# Editing a minibinder against a Sulfolobaceae DUF429 domain-containing protein

The target was a DUF429 domain-containing protein from Sulfolobaceae, possibly a single domain of it.

Target sequence: MYCGIDLAVKRKTTIGVLNNYEIRIYEVSTNEEIIQLCNKANITAIDSPLSHSKGFRNVDKEMIRRGFRVLPPSFMSKLVERAIELSRSLKNVIETHPTSTLKNLGINWRRLHEVKDYVDAAACAMVALGYEIGYVEEIKANDGIIYLLSKNFPYELKRKDYYTFYLKGAK

Starting binder: NDDAIDKLYEAFKKALIENGFFSDSDEDDGSASSAPDPPNGGDPDDDADDKAFFALVRNFLELLDKLRAQQ

Co-folded model of the target and the binder:
């Protein structure tokens, strides 16, 4: 079981729970709800920096060098504060960036769902799986590590219904 | 000196807002951790939008490096 968190502060947080190659989407508001959904996950991937920084981290600069759009953590300090609190309450938390993961996979979120946050949460859940099975691109610096899916990730993301995606073998 | 760096980051944020890559609501809502998209229908994978974003970022990082070298 794997958990992906598209974390938010003012709007509901979107969570993808990946189990048996199905990803179920949940919209939640509180850290307690997030912990209830994710506390038994082997890996949880969060769409947020896991440390404060006044400007770009060195790991952010490495993302930029690799052609990924990122913003400095100081532009989202309330989000970062929440992510750090969650990382202390959950086990095996990793930082990811779902838009960059979708770019690596060539996925246009608009072709999968009406709600971008649902596809982002599914992408985070896929990164958590990819981390465990060895299909991640590791963007590493002295101040952090961001995990994306590698381009050779062996599954395609498909929609089953409004709240559910599934992973299909890419052959 | 820290004041000058803070002002440079605020100018960078303003430039991102003016070019549609960021908004004050993105900061408060926490959605800014994802790659920013321009408003009004920019394709997330559009090379022109990527080039515009990275031009702003590279110019900012060059200015930041120059500022730190003066200190």
């Amino acid at each position: 079981m794997y958990c992906g968190i598209d974390l938010a502060v003012k709007r509901k947080t979107t969570i993808g729970v990946l189990n048996n190659y199905e990803i179920r989407i949940y919209e939640v508001s509180t850290n307690e709800e997030i912990i209830q959904l994710c506390n038994k996950a082997n890996i949880t991937a969060i769409d947020s920096p896991l440390s404060h920084s006044k400007g770009f981290r060195n790991v952010d600069k490495e993302m930029i060098r690799r052609g990924f759009r990122v913003l400095p953590p100081s532009f989202m300090s309330k989000l970062v504060e929440r992510a750090i609190e969650l990382s202390r309450s959950l086990k095996n938390v990793i930082e990811t960036h779902p838009t960059s993961t979708l770019k690596n996979l060539g996925i246009n979120w608009r072709r999968l769902h009406e709600v971008k946050d649902y596809v982002d949460a599914a992408a985070c859940a896929m990164v958590a799986l990819g981390y465990e099975i060895g299909y991640v691109e590791e963007i590493k610096a002295n101040d952090g590590i961001i995990y994306l899916l590698s381009k050779n990730f062996p599954y395609e993301l498909k929609r089953k219904d409004y709240y559910t995606f599934y992973l299909k073998g890419a052959k | 000196n820290d004041d000058a760096i803070d002002k440079l980051y605020e100018a960078f944020k303003k430039a991102l807002i003016e070019n549609g890559f960021f908004s004050d609501s993105d900061e408060d809502d926490g959605s800014a951790s994802s790659a920013p998209d321009p408003p009004n229908g920019g394709d997330p994978d559009d090379d022109a939008d990527d080039k515009a974003f990275f031009a702003l970022v590279r110019n900012f990082l060059e200015l930041l490096d120059k500022l730190r070298a003066q200190q």

All structures and changes in binding were computed, not measured.

## Round 1: Pro38→Thr

The binder's loop residue Pro38 only grazed target Arg69. No effect on affinity was expected from Pro38→Thr. Thr38 made no lasting contact, suggesting that this position contributed little. The starting design remained the parent, the best design so far and the base for further edits.

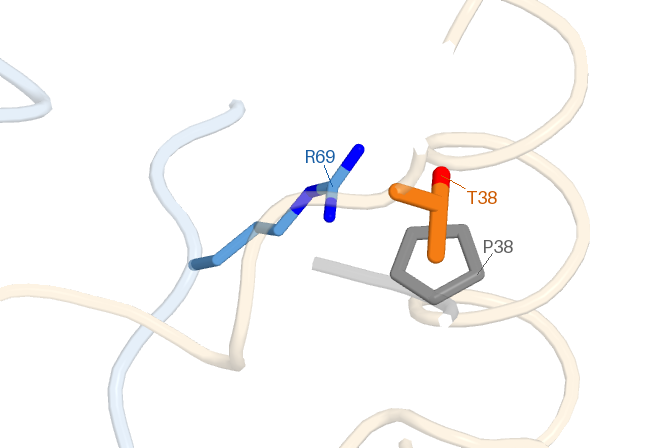
Pro38→Thr near target Arg69, with the old side chain gray, the new one orange and target residues blue. The close-ups each come from a single predicted structure, whose polar contacts are dashed; the text follows the consensus of the predictions, so the two can differ.

## Round 2: Tyr9→Leu, Asp45→Leu, Asp46→Thr, Phe53→Leu

Tyr9, in helix 1, lay against target Gly55, Pro72 and Phe75 and hydrogen-bonded to the Phe56 backbone. Phe53, in helix 3, covered target Arg69 and Leu71, while the two loop aspartates made little contact.

The variant was predicted to bind far worse and was dropped. Leu9 reached only target Lys54 and Gly55, and Leu53 only Arg69, which Leu45 also touched. Shrinking both aromatics was the likely cost.

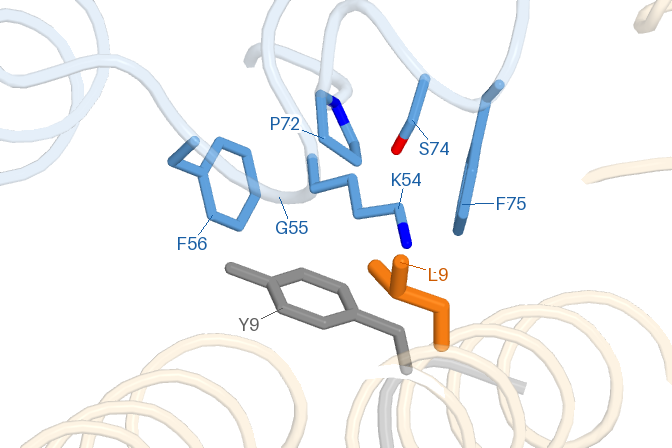
Tyr9→Leu among target Lys54, Gly55, Phe56, Pro72 and Phe75.

## Round 3: Leu61→Phe

Leu61, in helix 3, rested on target Phe56. Predicted affinity improved over the parent, and Leu61→Phe was carried forward. The ring kept that contact and added target Lys61, probably burying more nonpolar surface, although binder Asp28 and Asp29 lost some contacts.

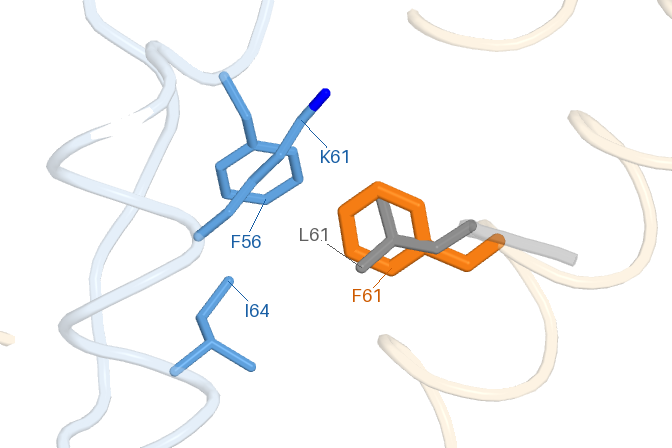
Leu61→Phe beside target Phe56, Lys61 and Ile64.

## Round 4: Ser34→Asn

Ser34, in helix 2, hydrogen-bonded to target His97. The bottom line was no predicted change in binding, so the parent stayed. Asn34 added contact with target Pro49 and a backbone hydrogen bond to Leu71, perhaps offsetting the lost side-chain bond to His97.

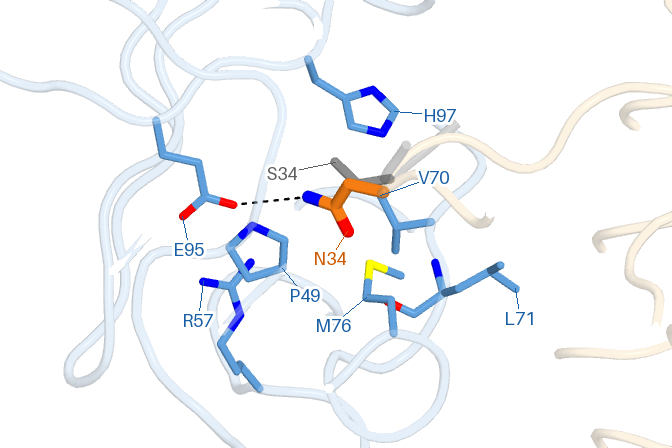
Ser34→Asn near target Pro49, Leu71 and His97.

## Round 5: Phe22→Arg, Gly30→Ala, Ser34→Lys, Asp37→Glu

In the binder's loops, Phe22 lay on target Leu71 and Phe75, Gly30 skimmed Ala8, Val9 and Leu79, and Asp37 paired with Lys116. Ser34 bonded to target His97.

With these edits in place, modelled binding fell, and none was kept. Lys34 and Glu37 formed salt bridges with target Asp47 and Lys116, but Arg22 only bonded to the Phe75 backbone. The polar contacts may not have repaid the lost hydrophobic packing.

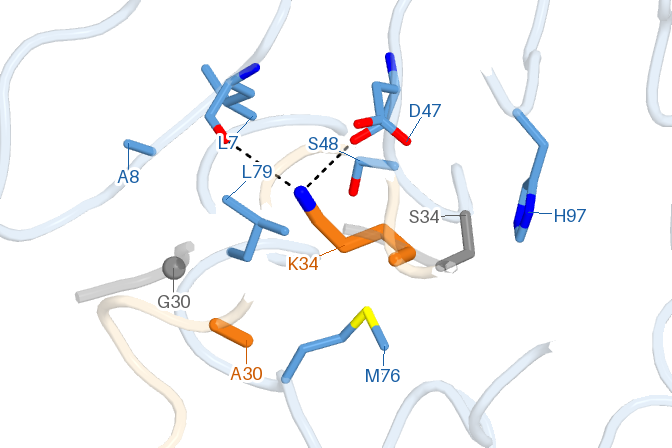
Ser34→Lys and Gly30→Ala near target Ala8, Asp47, Leu79 and His97.

## Round 6: Phe22→Asn, Asp28→Glu, Pro44→Leu, Asp45→Ala

All four positions lay in loops. Phe22 covered target Leu71 and Phe75, and Pro44 met Asn108. Asp28 brushed target Lys10 and Lys78, and Asp45 brushed Asn108 and Arg111.

The computed effect on affinity was strongly detrimental, so the parent stood. The binder shifted, with Glu28 engaging target Met76 through Lys78 and the other three making little or no contact. Removing the Phe22 ring was again a plausible cause, though not isolated.

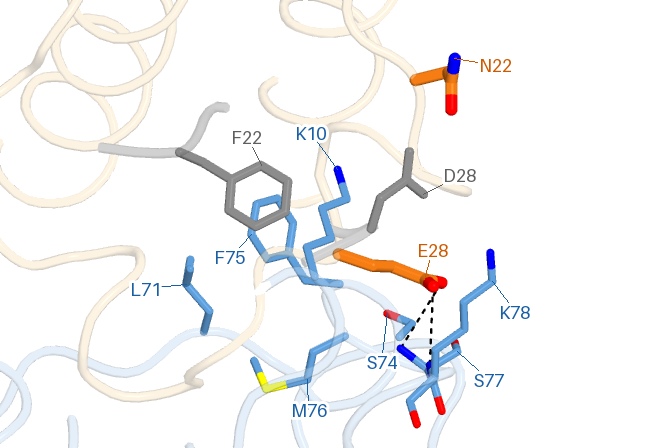
Asp28→Glu and Phe22→Asn near target Leu71, Phe75, Ser77 and Lys78.

## Round 7: Asp24→Pro

Loop residue Asp24 had no stable partner on the target. The proline variant was predicted to bind about as well and was not adopted. Pro24 also lacked a partner, and the loop apparently tolerated its stiffer backbone.

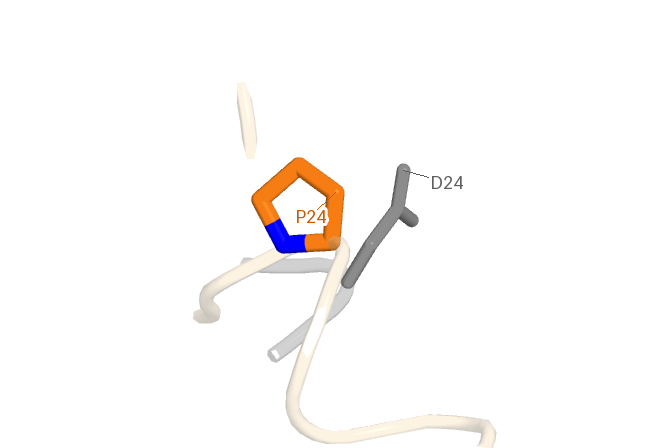
Asp24→Pro, with no target residue near enough to show.

## Round 8: Pro36→Trp, Phe53→Lys, Phe54→Tyr, Phe61→Glu

Pro36, in helix 2, sat on target Arg69 through Leu71. Along helix 3, Phe53 met target Arg69 and Leu71, Phe54 met Ile64 and Gly67 through Arg69, and Phe61 met Phe56 and Lys61.

Predicted affinity was greatly diminished versus the parent, which was kept. The variant could not be placed reliably, leaving its contacts unknown. Putting two charges into a hydrophobic face may have disrupted it.

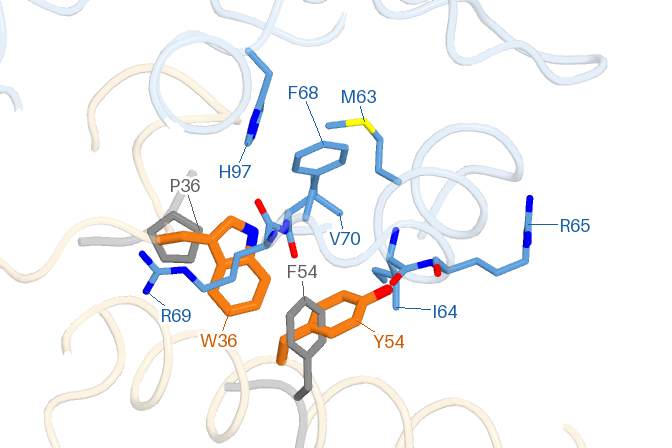
Phe54→Tyr and Pro36→Trp, laid onto the parent's pose, near target Ile64, Arg69 and Val70.

## Round 9: Lys13→Arg, Phe21→Asp, Pro36→Phe, Pro44→Tyr

Lys13, in helix 1, touched target Phe75, and Pro36 lay on Arg69 through Leu71. In the loops, Phe21 grazed target Arg69 and Pro44 met Asn108.

The bottom line was much poorer predicted binding, and the set was discarded. Tyr44 left target Asn108 and binder Phe53 lost Leu71, while the other edited positions kept their partners. These modest changes did not readily explain so large a drop.

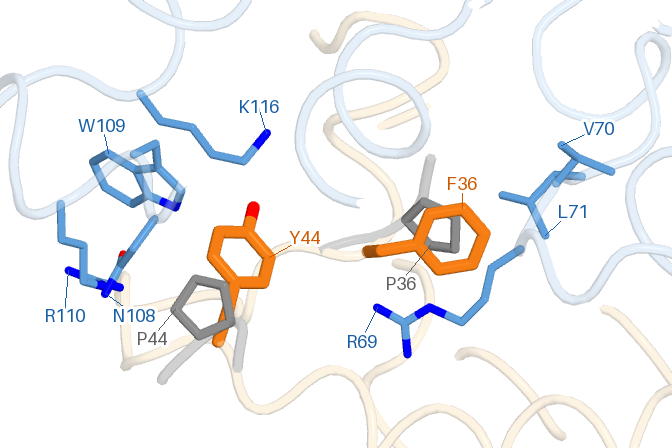
Pro36→Phe and Pro44→Tyr near target Arg69, Leu71 and Asn108.

## Round 10: Ser34→Ile

Ser34 held target His97 through both backbone and side chain. With isoleucine in place, computed binding stayed level and the parent remained. Ile34 nestled against target Pro49, Met76 and His97, apparently an even trade of hydrogen bonds for packing.

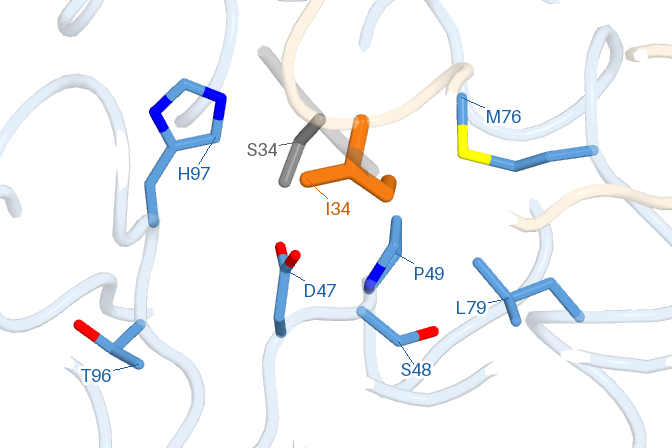
Ser34→Ile among target Pro49, Met76 and His97.

## Round 11: Phe54→Val

Phe54, in helix 3, spanned target Ile64, Gly67, Phe68 and Arg69. The predicted effect on affinity was detrimental, so phenylalanine stayed. Val54 reached only Gly67, the binder moved, and its Pro36 lost target Arg69 and Leu71. The ring probably helped seat the binder as well as covering this patch.

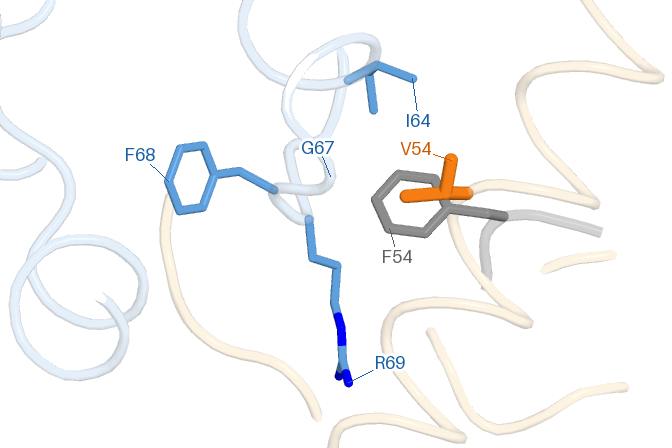
Phe54→Val beside target Ile64, Gly67, Phe68 and Arg69.

## Round 12: Ser34→Tyr

The parent's Ser34 still bonded to target His97. The tyrosine variant was expected to bind about as well and was not kept. Tyr34 touched target Ser48, Pro49, Met76 and His97 and hydrogen-bonded to Arg57 and Glu95. The cost of stripping water from polar groups may have cancelled these gains.

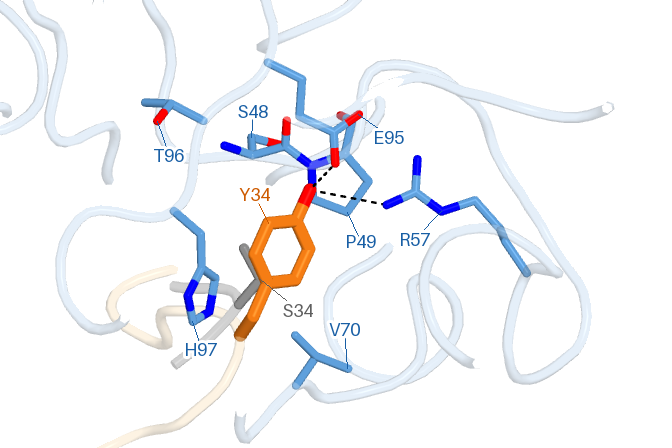
Ser34→Tyr among target Pro49, Arg57, Glu95 and His97.

## Round 13: Phe22→Tyr

Loop residue Phe22 leaned on target Leu71 and Phe75. Modelled affinity was retained, leaving the parent unchanged. Tyr22 kept both contacts and bonded to the Phe75 backbone. Taken with the arginine and asparagine variants, this suggested that the ring mattered more than a hydrogen bond.

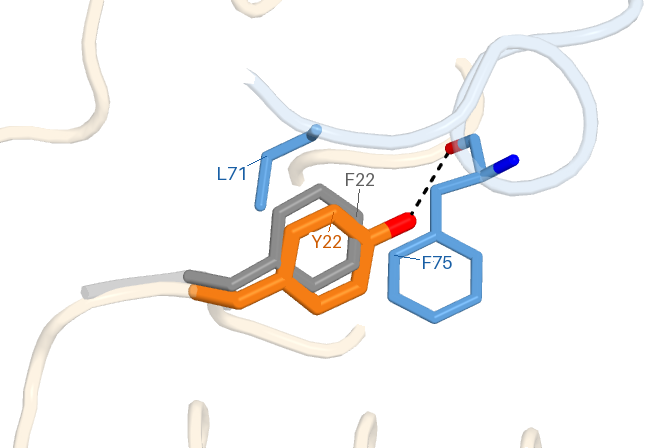
Phe22→Tyr beside target Leu71 and Phe75.

## Round 14: Lys13→Arg, Gly30→Leu, Ser31→Thr, Pro36→Ala

Lys13 touched target Phe75, and Pro36 covered Arg69 through Leu71. In the loop, Gly30 skimmed target Ala8, Val9 and Leu79, and Ser31 met Arg11.

The bottom line was improved predicted binding, and all four edits entered the parent. Arg13 kept target Phe75, Leu30 lightly touched a wider, mostly nonpolar patch, and Thr31 met target Asp6. Ala36 contacted target Arg69 and Leu71, its backbone bonding to Arg69. Binder Asp28 and Asp29 gained backbone hydrogen bonds to target Lys10 and Arg11. The loop may have settled better, but no single edit could be credited.

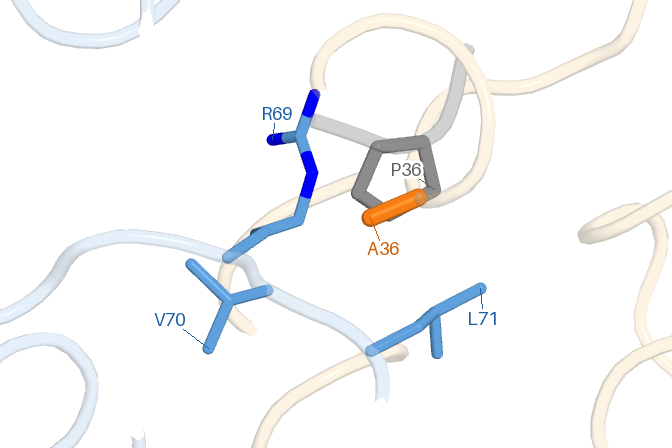
Pro36→Ala beside target Arg69, Val70 and Leu71.

## Round 15: Ser33→Tyr

Ser33, in helix 2, hydrogen-bonded to target Asp47 and Thr99 while tucked against His97 and Pro98. With tyrosine in place, predicted binding fell sharply, and the edit was rejected. Tyr33 found no stable contact, the binder shifted, and its Asp6 lost the salt bridge to target Lys54. The ring was probably too large for this polar site.

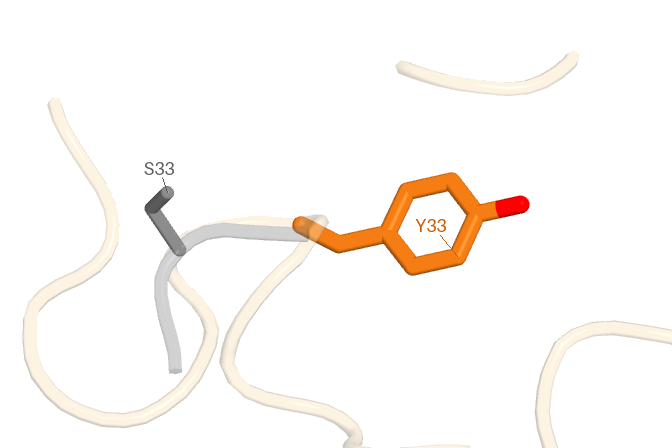
Ser33→Tyr, with the parent laid onto the new pose and no target residue near enough to show.

## Round 16: Arg13→Lys, Leu30→Pro, Thr31→Ser, Phe61→Leu

Arg13 touched target Phe75, Leu30 brushed the patch including Met76 and Leu79, Thr31 met target Asp6, and Phe61 spanned Phe56 and Lys61.

The expected effect on affinity was detrimental, so the parent stood. Pro30 pressed on target Met76 and Leu79, and Ser31 bonded to target Asp6 and Asp47. However, Leu61 lost target Lys61, and binder Tyr9 lost packing against Phe56 and Phe75. Undoing the gain isolated in round 3 probably contributed.

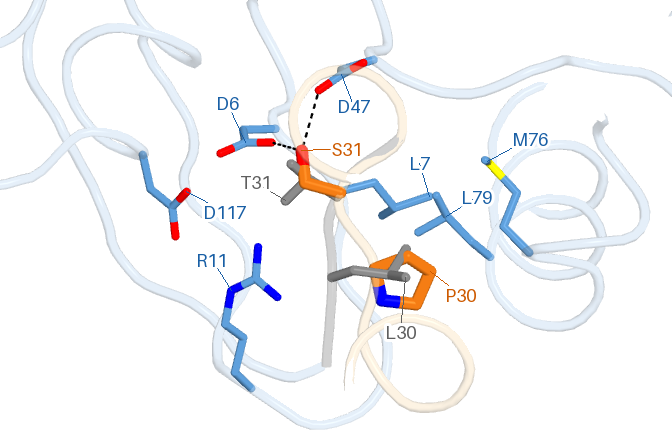
Thr31→Ser and Leu30→Pro near target Asp6, Asp47, Met76 and Leu79.

## Round 17: Arg13→Lys, Leu30→Phe, Asp45→Glu, Phe53→Tyr

Arg13 and Leu30 began with the same contacts as in round 16. Asp45 now bonded to target Asn108 and paired with Arg111, and Phe53 covered Arg69 and Leu71.

The variant was predicted to bind far worse and was dropped. The binder repositioned: Tyr53 landed on target Phe75, Phe30 made only glancing contact, and Lys13 and Glu45 had no stable partners. The rearrangement likely drove the loss, but its trigger was unclear.

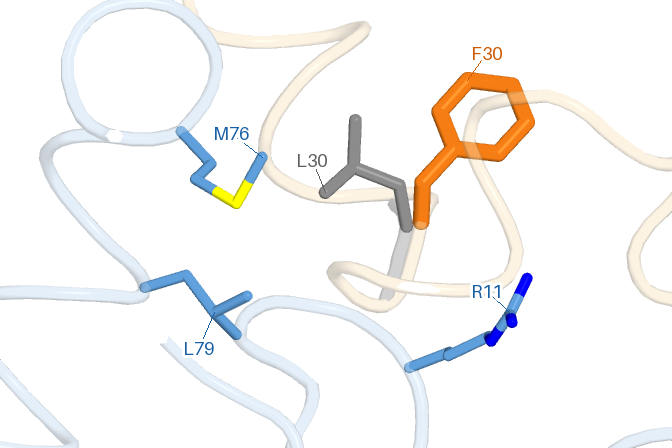
Leu30→Phe near target Arg11, Met76 and Leu79.

## Round 18: Ser33→Asn

The Ser33 hydroxyl bonded to target Asp47 and Thr99. Computed affinity diminished versus the parent, so serine stayed. Asn33 bonded to target His97 and Thr99 but held Asp47 only through its backbone, and neighbouring Ser34 lost its bonds to target Lys116 and Asp120. Even modest extra bulk seemed to disturb this site.

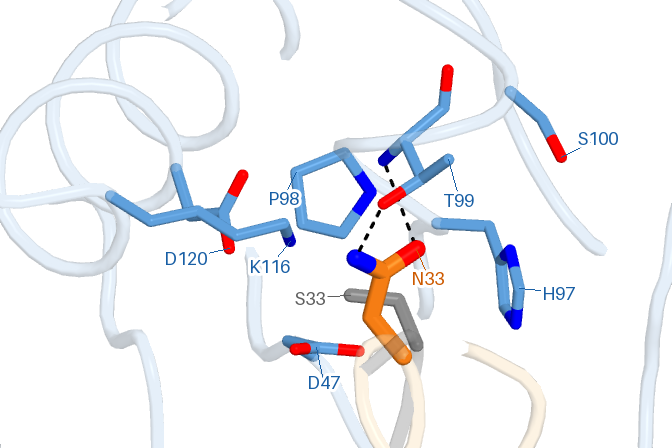
Ser33→Asn among target Asp47, His97, Thr99, Lys116 and Asp120.

## What this target wants from a binder

The best design came from round 14 and carried Lys13→Arg, Gly30→Leu, Ser31→Thr, Pro36→Ala and Leu61→Phe. It was predicted to bind far better than the start, with a confidently modelled interface.

Final binder: NDDAIDKLYEAFRKALIENGFFSDSDEDDLTASSAADPPNGGDPDDDADDKAFFALVRNFFELLDKLRAQQ

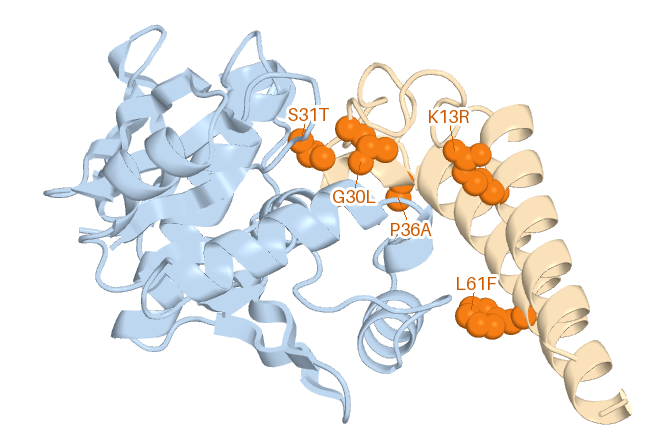
The final complex, with the target pale blue, the binder pale orange and side chains differing from the start as orange spheres.

The predictions favored aromatic coverage of the target's nonpolar surface. Binder Tyr9, Phe12, Phe60 and Phe61 gathered around target Phe56, with helix 1 also covering Phe75. Binder Phe22, Phe53 and Phe54 lay along the target stretch from Ile64 to Leu71. Single edits supported phenylalanine at 54 and 61, and either phenylalanine or tyrosine at 22. Support for Tyr9 and Phe53 came only from grouped edits, as did that for Arg13, Leu30, Thr31 and Ala36.

At the polar site around target Asp47 and Thr99, the predictions favored a small serine at binder position 33, whereas 34 accepted varied uncharged side chains without gain. Binder aspartates 6, 28, 37, 45 and 50 complemented the target's lysines and arginines. The predictions argued against enlarging position 33 or shrinking 54 and, less directly, against replacing interface rings with charged or small polar side chains.